Target, an oxidoreductase FAD/NAD(P)-binding domain from a diatom (Bacillariophyta): MHVTQADVDVLVPTLLVFGARIEGDLLCRNILDEWVAKYPDRFKAHYILSDAAPEGWEESGHSTGFVGKKLFEEVLYPAGDHVYNLMCGPPVMLERGCTPNLKALDHKESNIFSF

Starting 77-residue minibinder: MSRRRRLEDVRLTFILDVSGPPANPELTDEEVRERMREIVGGEEPSPMDELLLIIAREWLRGNPPFRLDENLRIVPA

Predicted structure:
Amino acid sequence: MHVTQADVDVLVPTLLVFGARIEGDLLCRNILDEWVAKYPDRFKAHYILSDAAPEGWEESGHSTGFVGKKLFEEVLYPAGDHVYNLMCGPPVMLERGCTPNLKALDHKESNIFSF
Amino acid sequence: MSRRRRLEDVRLTFILDVSGPPANPELTDEEVRERMREIVGGEEPSPMDELLLIIAREWLRGNPPFRLDENLRIVPA
């Protein structure tokens, strides 16, 4: 599988925050890790596991627990007029874990999208 | 650099969580694409944005078999 350098040069910097219960639920992991390794100035991925994580998980730069304010403070871009947050997940996570914490970190409500 | 209006100032974060059932199980591919188009100012999503949308959609649909080809398109496993 190949993403060309020309494809990367037109991408805006993108962060993926990807939560799951266990490591095996992180879909397309090999492709995502390949993109992080090949295109670090355009793509980063941060994984967070709620139920179980392998040894060395946090030493590899990832997290355990749930999506919430602590994680956002550590990994999100600072708020700004053109900083967008796109969300997909369980309703309680979106309504309680994400939107209130994004607003508390000064992200504009008009730049927050749920799918 | 906080007030630039050009695409060089755009930053995207996808927050995808698959630990439980999704909020919008009926969301169609076109609805997701339209929201992305609004964000990027009318341009088609990049291949990277498209993959992230595909991951979110497959989660909503219950993890059907698929793989990505060399052009990052979904093909049958």

The binder's first strand lay between two target strands, hydrogen-bonding through its backbone to Pro13–Gly19 on one side and His82–Cys88 on the other. Its helices covered mostly hydrophobic target residues, including Trp35, Phe43, Phe113 and Phe115. All structures and binding effects were computed, not measured, and may be mistaken. Mutations always refer to the binder.

## Design 1

Per the model, proline 47 to glutamate, methionine 48 to phenylalanine and leucine 72 to glycine probably left recognition intact. In the second helix, Phe48 additionally reached target Val3 and Tyr39, but Glu47 sat near the like-charged target Asp7, and Gly72 lost target Met1. These effects may have cancelled, and the starting design was retained.

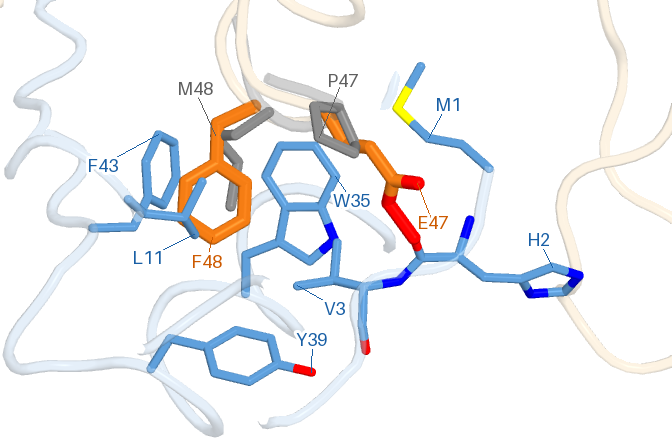
Methionine 48 to phenylalanine and proline 47 to glutamate near target Met1, Trp35 and Tyr39, with old side chains gray, new ones orange and the target blue. The close-ups each come from a single predicted structure, whose polar contacts are dashed; the text follows the consensus of the predictions, so the two can differ.

## Design 2

Valine 18 to proline, asparagine 24 to alanine and serine 46 to proline, all in loops, were computed to be negative for binding. Pro18, lacking an amide hydrogen, lost the backbone bond to target Gly19. Ala24 and Pro46 left target Phe115 and Leu11, respectively, and the binder shifted.

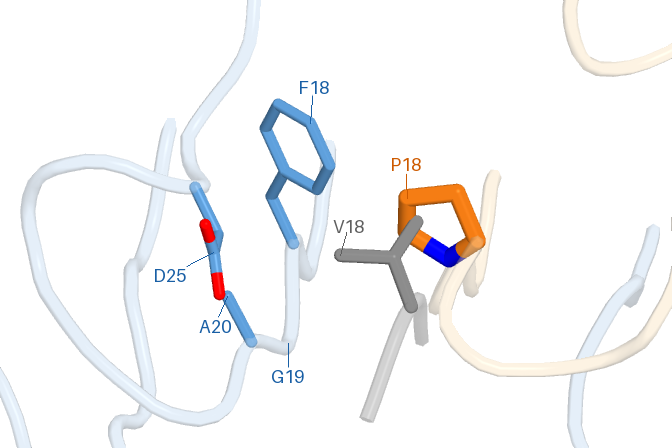
Valine 18 to proline beside target Phe18, Gly19 and Ala20.

## Design 3

Given valine 18 to isoleucine and methionine 48 to isoleucine, binding was expected to roughly equal that of the start. The longer Ile18 additionally reached target Asp25 and Leu27, while Ile48 kept methionine's partners. The mutations were not retained.

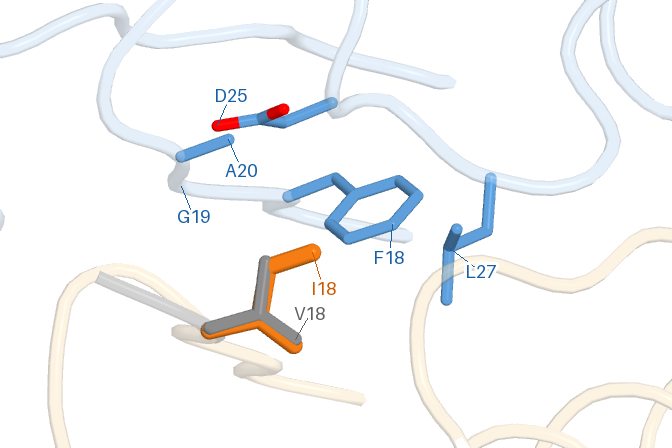
Valine 18 to isoleucine near target Phe18, Asp25 and Leu27.

## Design 4

Valine 10 to isoleucine, arginine 11 to glutamate and proline 21 to isoleucine were predicted to weaken binding. No reliable placement emerged. Arg11 had opened the first strand against target Pro13, Tyr77 and Val83, where a shorter, acidic side chain may have fitted poorly.

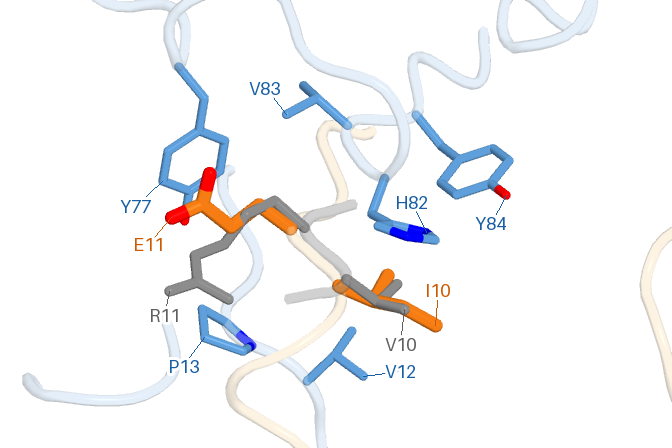
Arginine 11 to glutamate and valine 10 to isoleucine near target Val12, Tyr77 and Tyr84.

## Design 5

Threonine 13 to phenylalanine, phenylalanine 14 to methionine and asparagine 24 to tryptophan were a large predicted loss. The model could not place the binder with confidence. Thr13 and Phe14 had paired with opposite target strands, and a ring at position 13 may have crowded that junction.

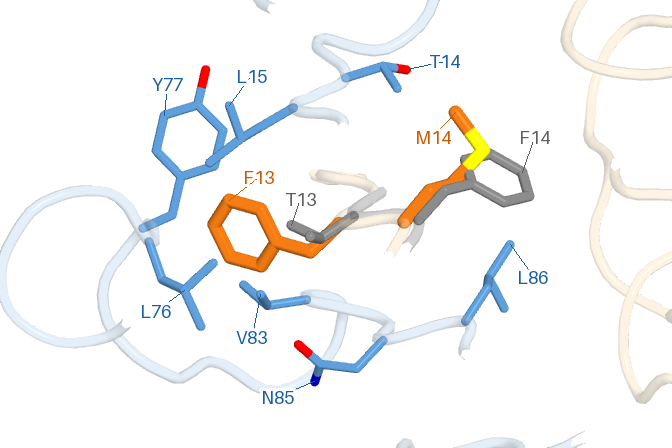
Threonine 13 to phenylalanine and phenylalanine 14 to methionine near target Leu15 and Leu86.

## Design 6

The modelled outcome of arginine 5 to glutamine, leucine 27 to phenylalanine and serine 46 to glutamate was essentially no change. None of the new loop residues held the target steadily, and the binder shifted. Binder Phe66 gained target Leu86 and Phe115, perhaps compensating. The starting design remained the best so far.

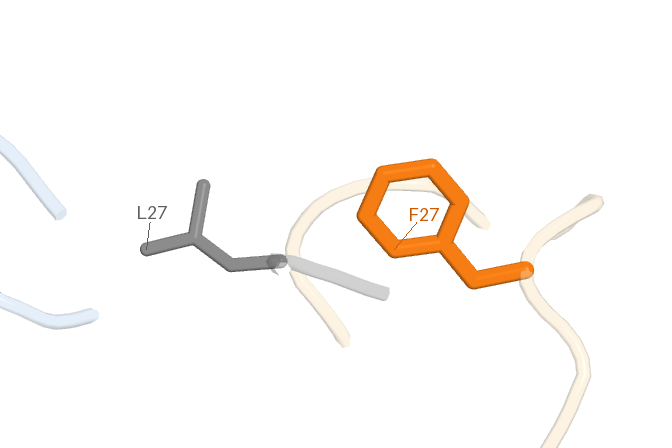
Leucine 27 to phenylalanine, with the old binder overlaid on the new pose and no target residue near enough to draw.

## Design 7

Per the model, valine 18 to isoleucine and leucine 51 to alanine probably enhanced recognition greatly. Ile18 added target Leu27, while Ala51, in the second helix, still met target Trp35. Since Ile18 had brought no gain in design 3, the smaller residue 51 may have helped the helix settle, although it was never tested alone. This became the best design so far.

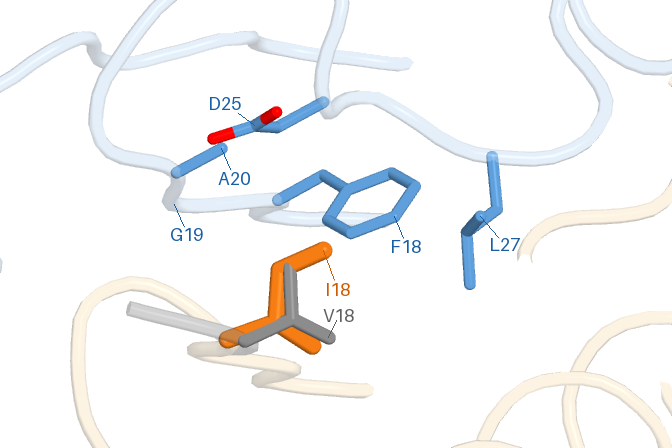
Valine 18 to isoleucine near target Phe18, Ala20 and Leu27.

## Design 8

Against design 7, alanine 23 to aspartate and leucine 68 to phenylalanine were computed to be strongly negative. The charged Asp23 only grazed target Pro91, a nonpolar surface where alanine had rested. In the second strand, Phe68 lost both the contact with target Cys28 and a hydrogen bond to target Asn30.

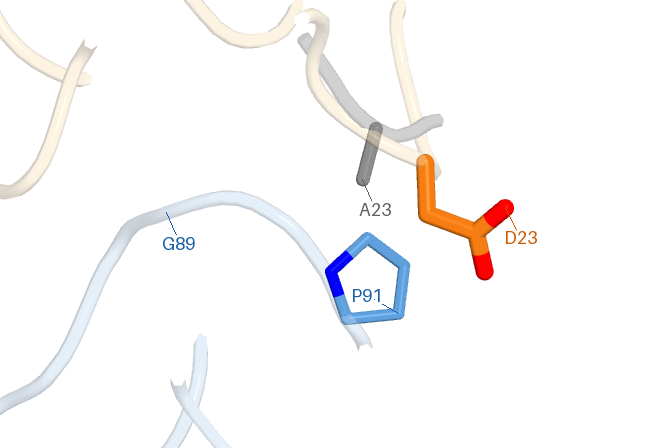
Alanine 23 to aspartate beside target Gly89 and Pro91.

## Design 9

Given arginine 11 to proline, threonine 13 to valine and proline 47 to serine, binding was expected to fall far short of design 7. The binder's position became uncertain. Arg11 had formed backbone bonds with target His82 and Tyr84, a pairing that proline probably could not fully sustain.

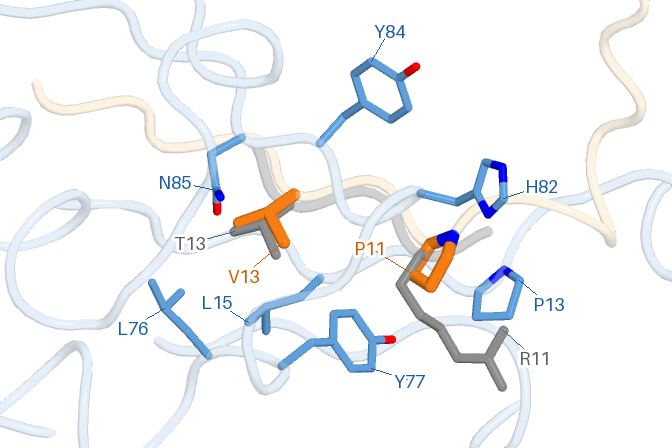
Threonine 13 to valine and arginine 11 to proline near target Leu15, His82 and Tyr84.

## Design 10

Phenylalanine 14 to methionine, arginine 67 to leucine and asparagine 71 to leucine were predicted to weaken binding greatly. Met14 preserved the strand pairing but lost the ring's contacts with target Leu86 and Phe115. The other two positions had made only marginal contact, which made position 14 a plausible cause.

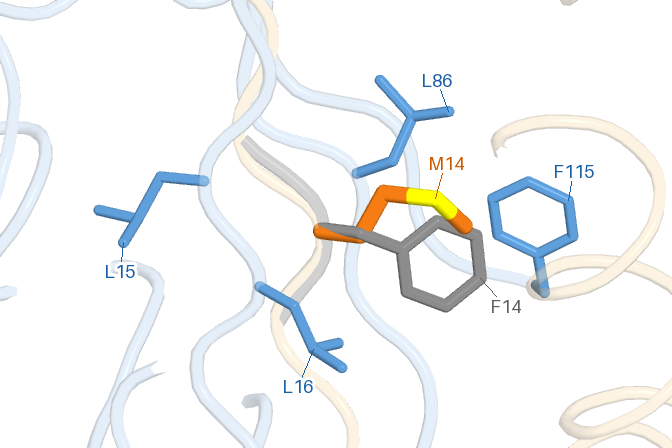
Phenylalanine 14 to methionine near target Leu86 and Phe115.

## Design 11

Threonine 13 to valine and isoleucine 18 to alanine were a predicted loss. Val13 kept its strand bonds and added target Tyr77. Ala18 kept its backbone bond but no longer reached target Phe18, Ala20 or Leu27, suggesting that this patch needed a larger side chain.

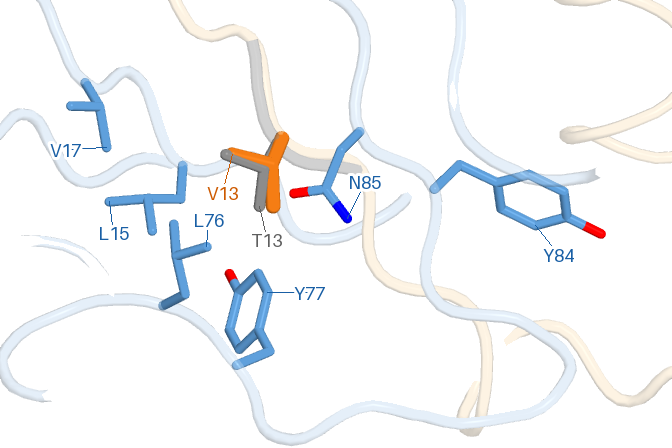
Threonine 13 to valine near target Leu15, Tyr77 and Asn85.

## Design 12

The modelled outcome of valine 10 to isoleucine, leucine 27 to isoleucine and alanine 51 to glutamate was a large loss. Ile10 kept valine's partners, and Ile27 met target Phe115 more firmly. Glu51 placed a charge against target Trp35, possibly at a cost in desolvation, while binder Pro47 lost target Met1 and Val3.

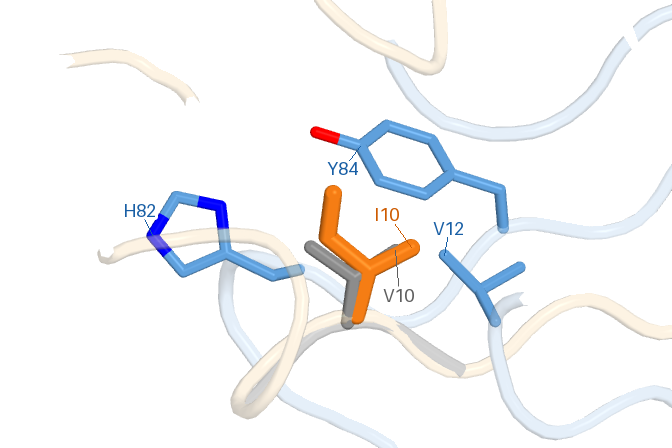
Valine 10 to isoleucine beside target Val12 and Tyr84.

## Design 13

Per the model, phenylalanine 14 to isoleucine, arginine 67 to tyrosine and asparagine 71 to phenylalanine probably impaired recognition severely. Tyr67 engaged target Asn30, and Phe71 engaged target Met1 and His2. However, Ile14 exchanged target Leu86 for Leu16, perhaps filling the space less well than a flat ring.

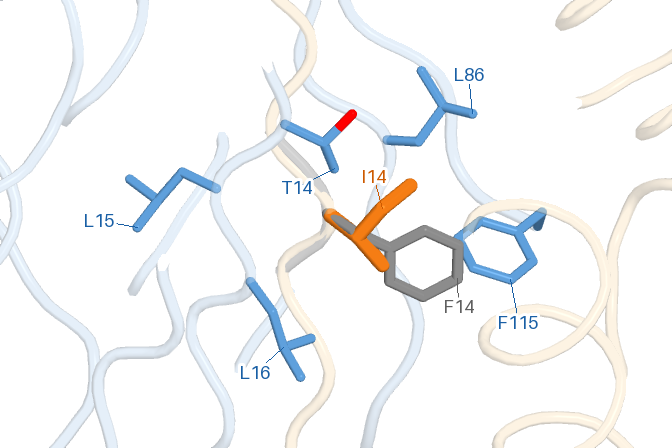
Phenylalanine 14 to isoleucine near target Leu16, Leu86 and Phe115.

## Design 14

Glutamate 26 to leucine, valine 32 to threonine and leucine 53 to valine were computed to be strongly negative. Val32 and Leu53, one on each helix, had rested against target Phe115. The polar Thr32 and shorter Val53 both lost it and the binder shifted, suggesting that this ring favored nonpolar cover.

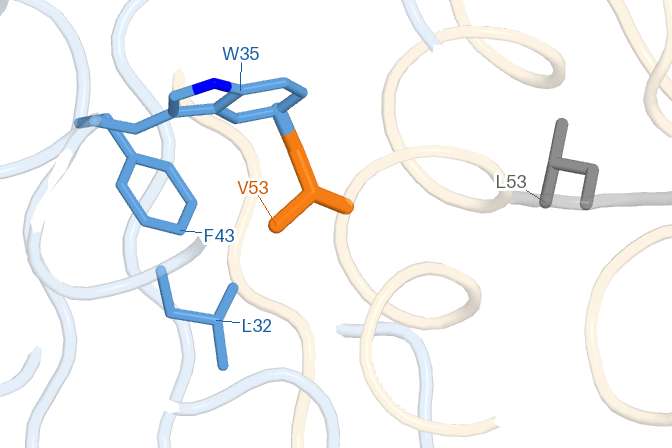
Leucine 53 to valine near target Leu32, Trp35 and Phe43, with the old binder overlaid on the new pose.

## Design 15

Given leucine 12 to serine and leucine 16 to valine, binding was expected to fall far below design 7. Both kept their strand pairing. Ser12 traded hydrophobic contact with target Tyr84 and Leu86 for a hydrogen bond to target Thr14, and Val16 reached target Leu16 instead of Cys88. Backbone bonds alone were apparently insufficient.

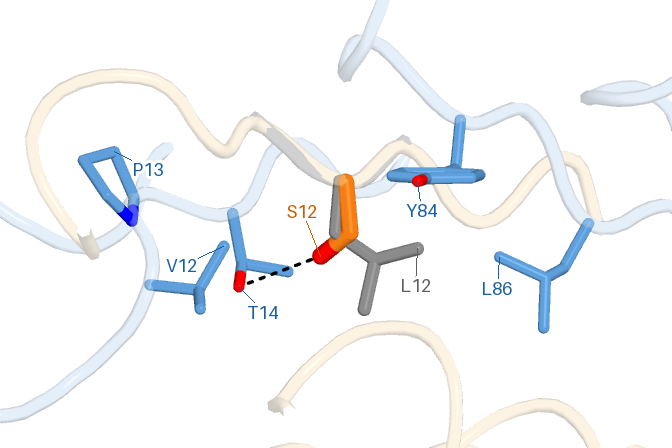
Leucine 12 to serine near target Thr14, Tyr84 and Leu86.

## Design 16

Phenylalanine 14 to tryptophan, glutamate 26 to glutamine and isoleucine 39 to methionine were predicted to leave binding about unchanged. Unlike methionine or isoleucine at that position, Trp14 held both target Leu86 and Phe115, consistent with a preference for aromatic rings. Met39, in the first helix, added target Leu86. Design 7 remained the best so far.

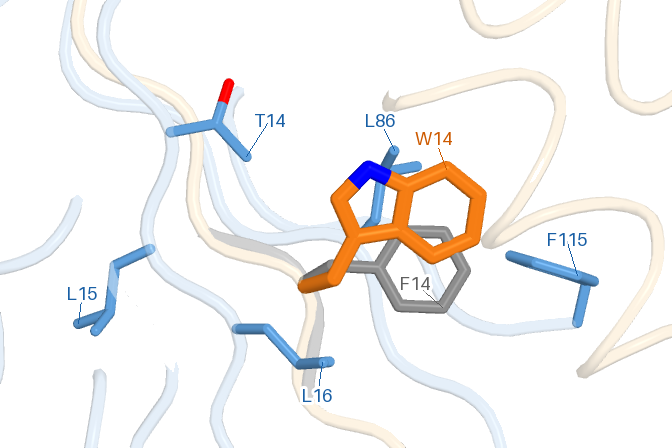
Phenylalanine 14 to tryptophan near target Leu86 and Phe115.

## Design 17

Valine 32 to alanine, valine 40 to leucine and methionine 48 to isoleucine were a predicted gain, and were retained. Ala32 still met target Phe115, and Leu40 remained marginal. Ile48 kept target Trp35 and Phe43 while exchanging Val8 and Tyr39 for Leu11. These modest changes did not clearly explain the gain.

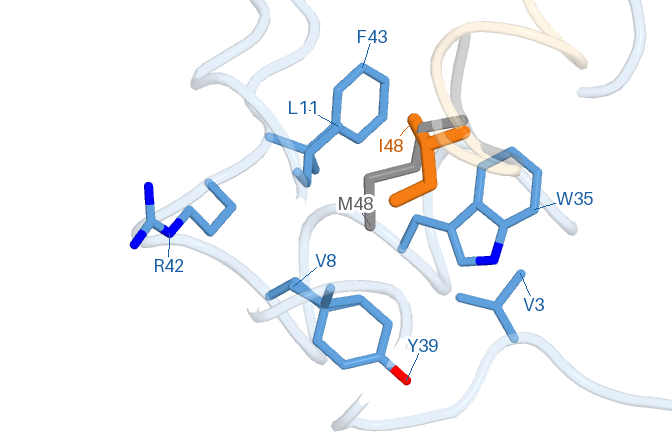
Methionine 48 to isoleucine near target Leu11, Trp35 and Phe43.

## Final design and target preferences

Design 17 was the best overall, with a confidently modelled interface and far better predicted binding than the start. It carried Ile18 and Ala51 from design 7, plus Ala32, Leu40 and Ile48.

Final sequence: MSRRRRLEDVRLTFILDISGPPANPELTDEEARERMREILGGEEPSPIDEALLIIAREWLRGNPPFRLDENLRIVPA

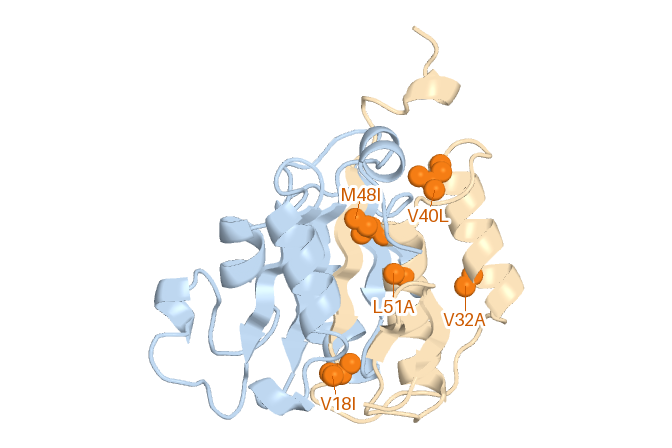
The final complex, with the target pale blue, the binder pale orange and side chains differing from the start as orange spheres.

Because mutations came in groups, individual preferences remained inferences. The predictions favored unbroken backbone pairing along binder residues 11–18, supported by hydrophobic side chains: leucines at 12 and 16, an aromatic ring at 14 against target Leu86 and Phe115, and isoleucine at 18 over target Phe18 and Leu27. On the helices, they favored a hydrophobic residue at 48 and alanine at 51 against target Trp35, with nonpolar residues at 32 and 53 covering target Phe115.

The predictions disfavored designs with proline at 11 or 18, a ring at 13, acidic residues at 11, 23 or 51, or smaller side chains at 12, 14, 16 or 18.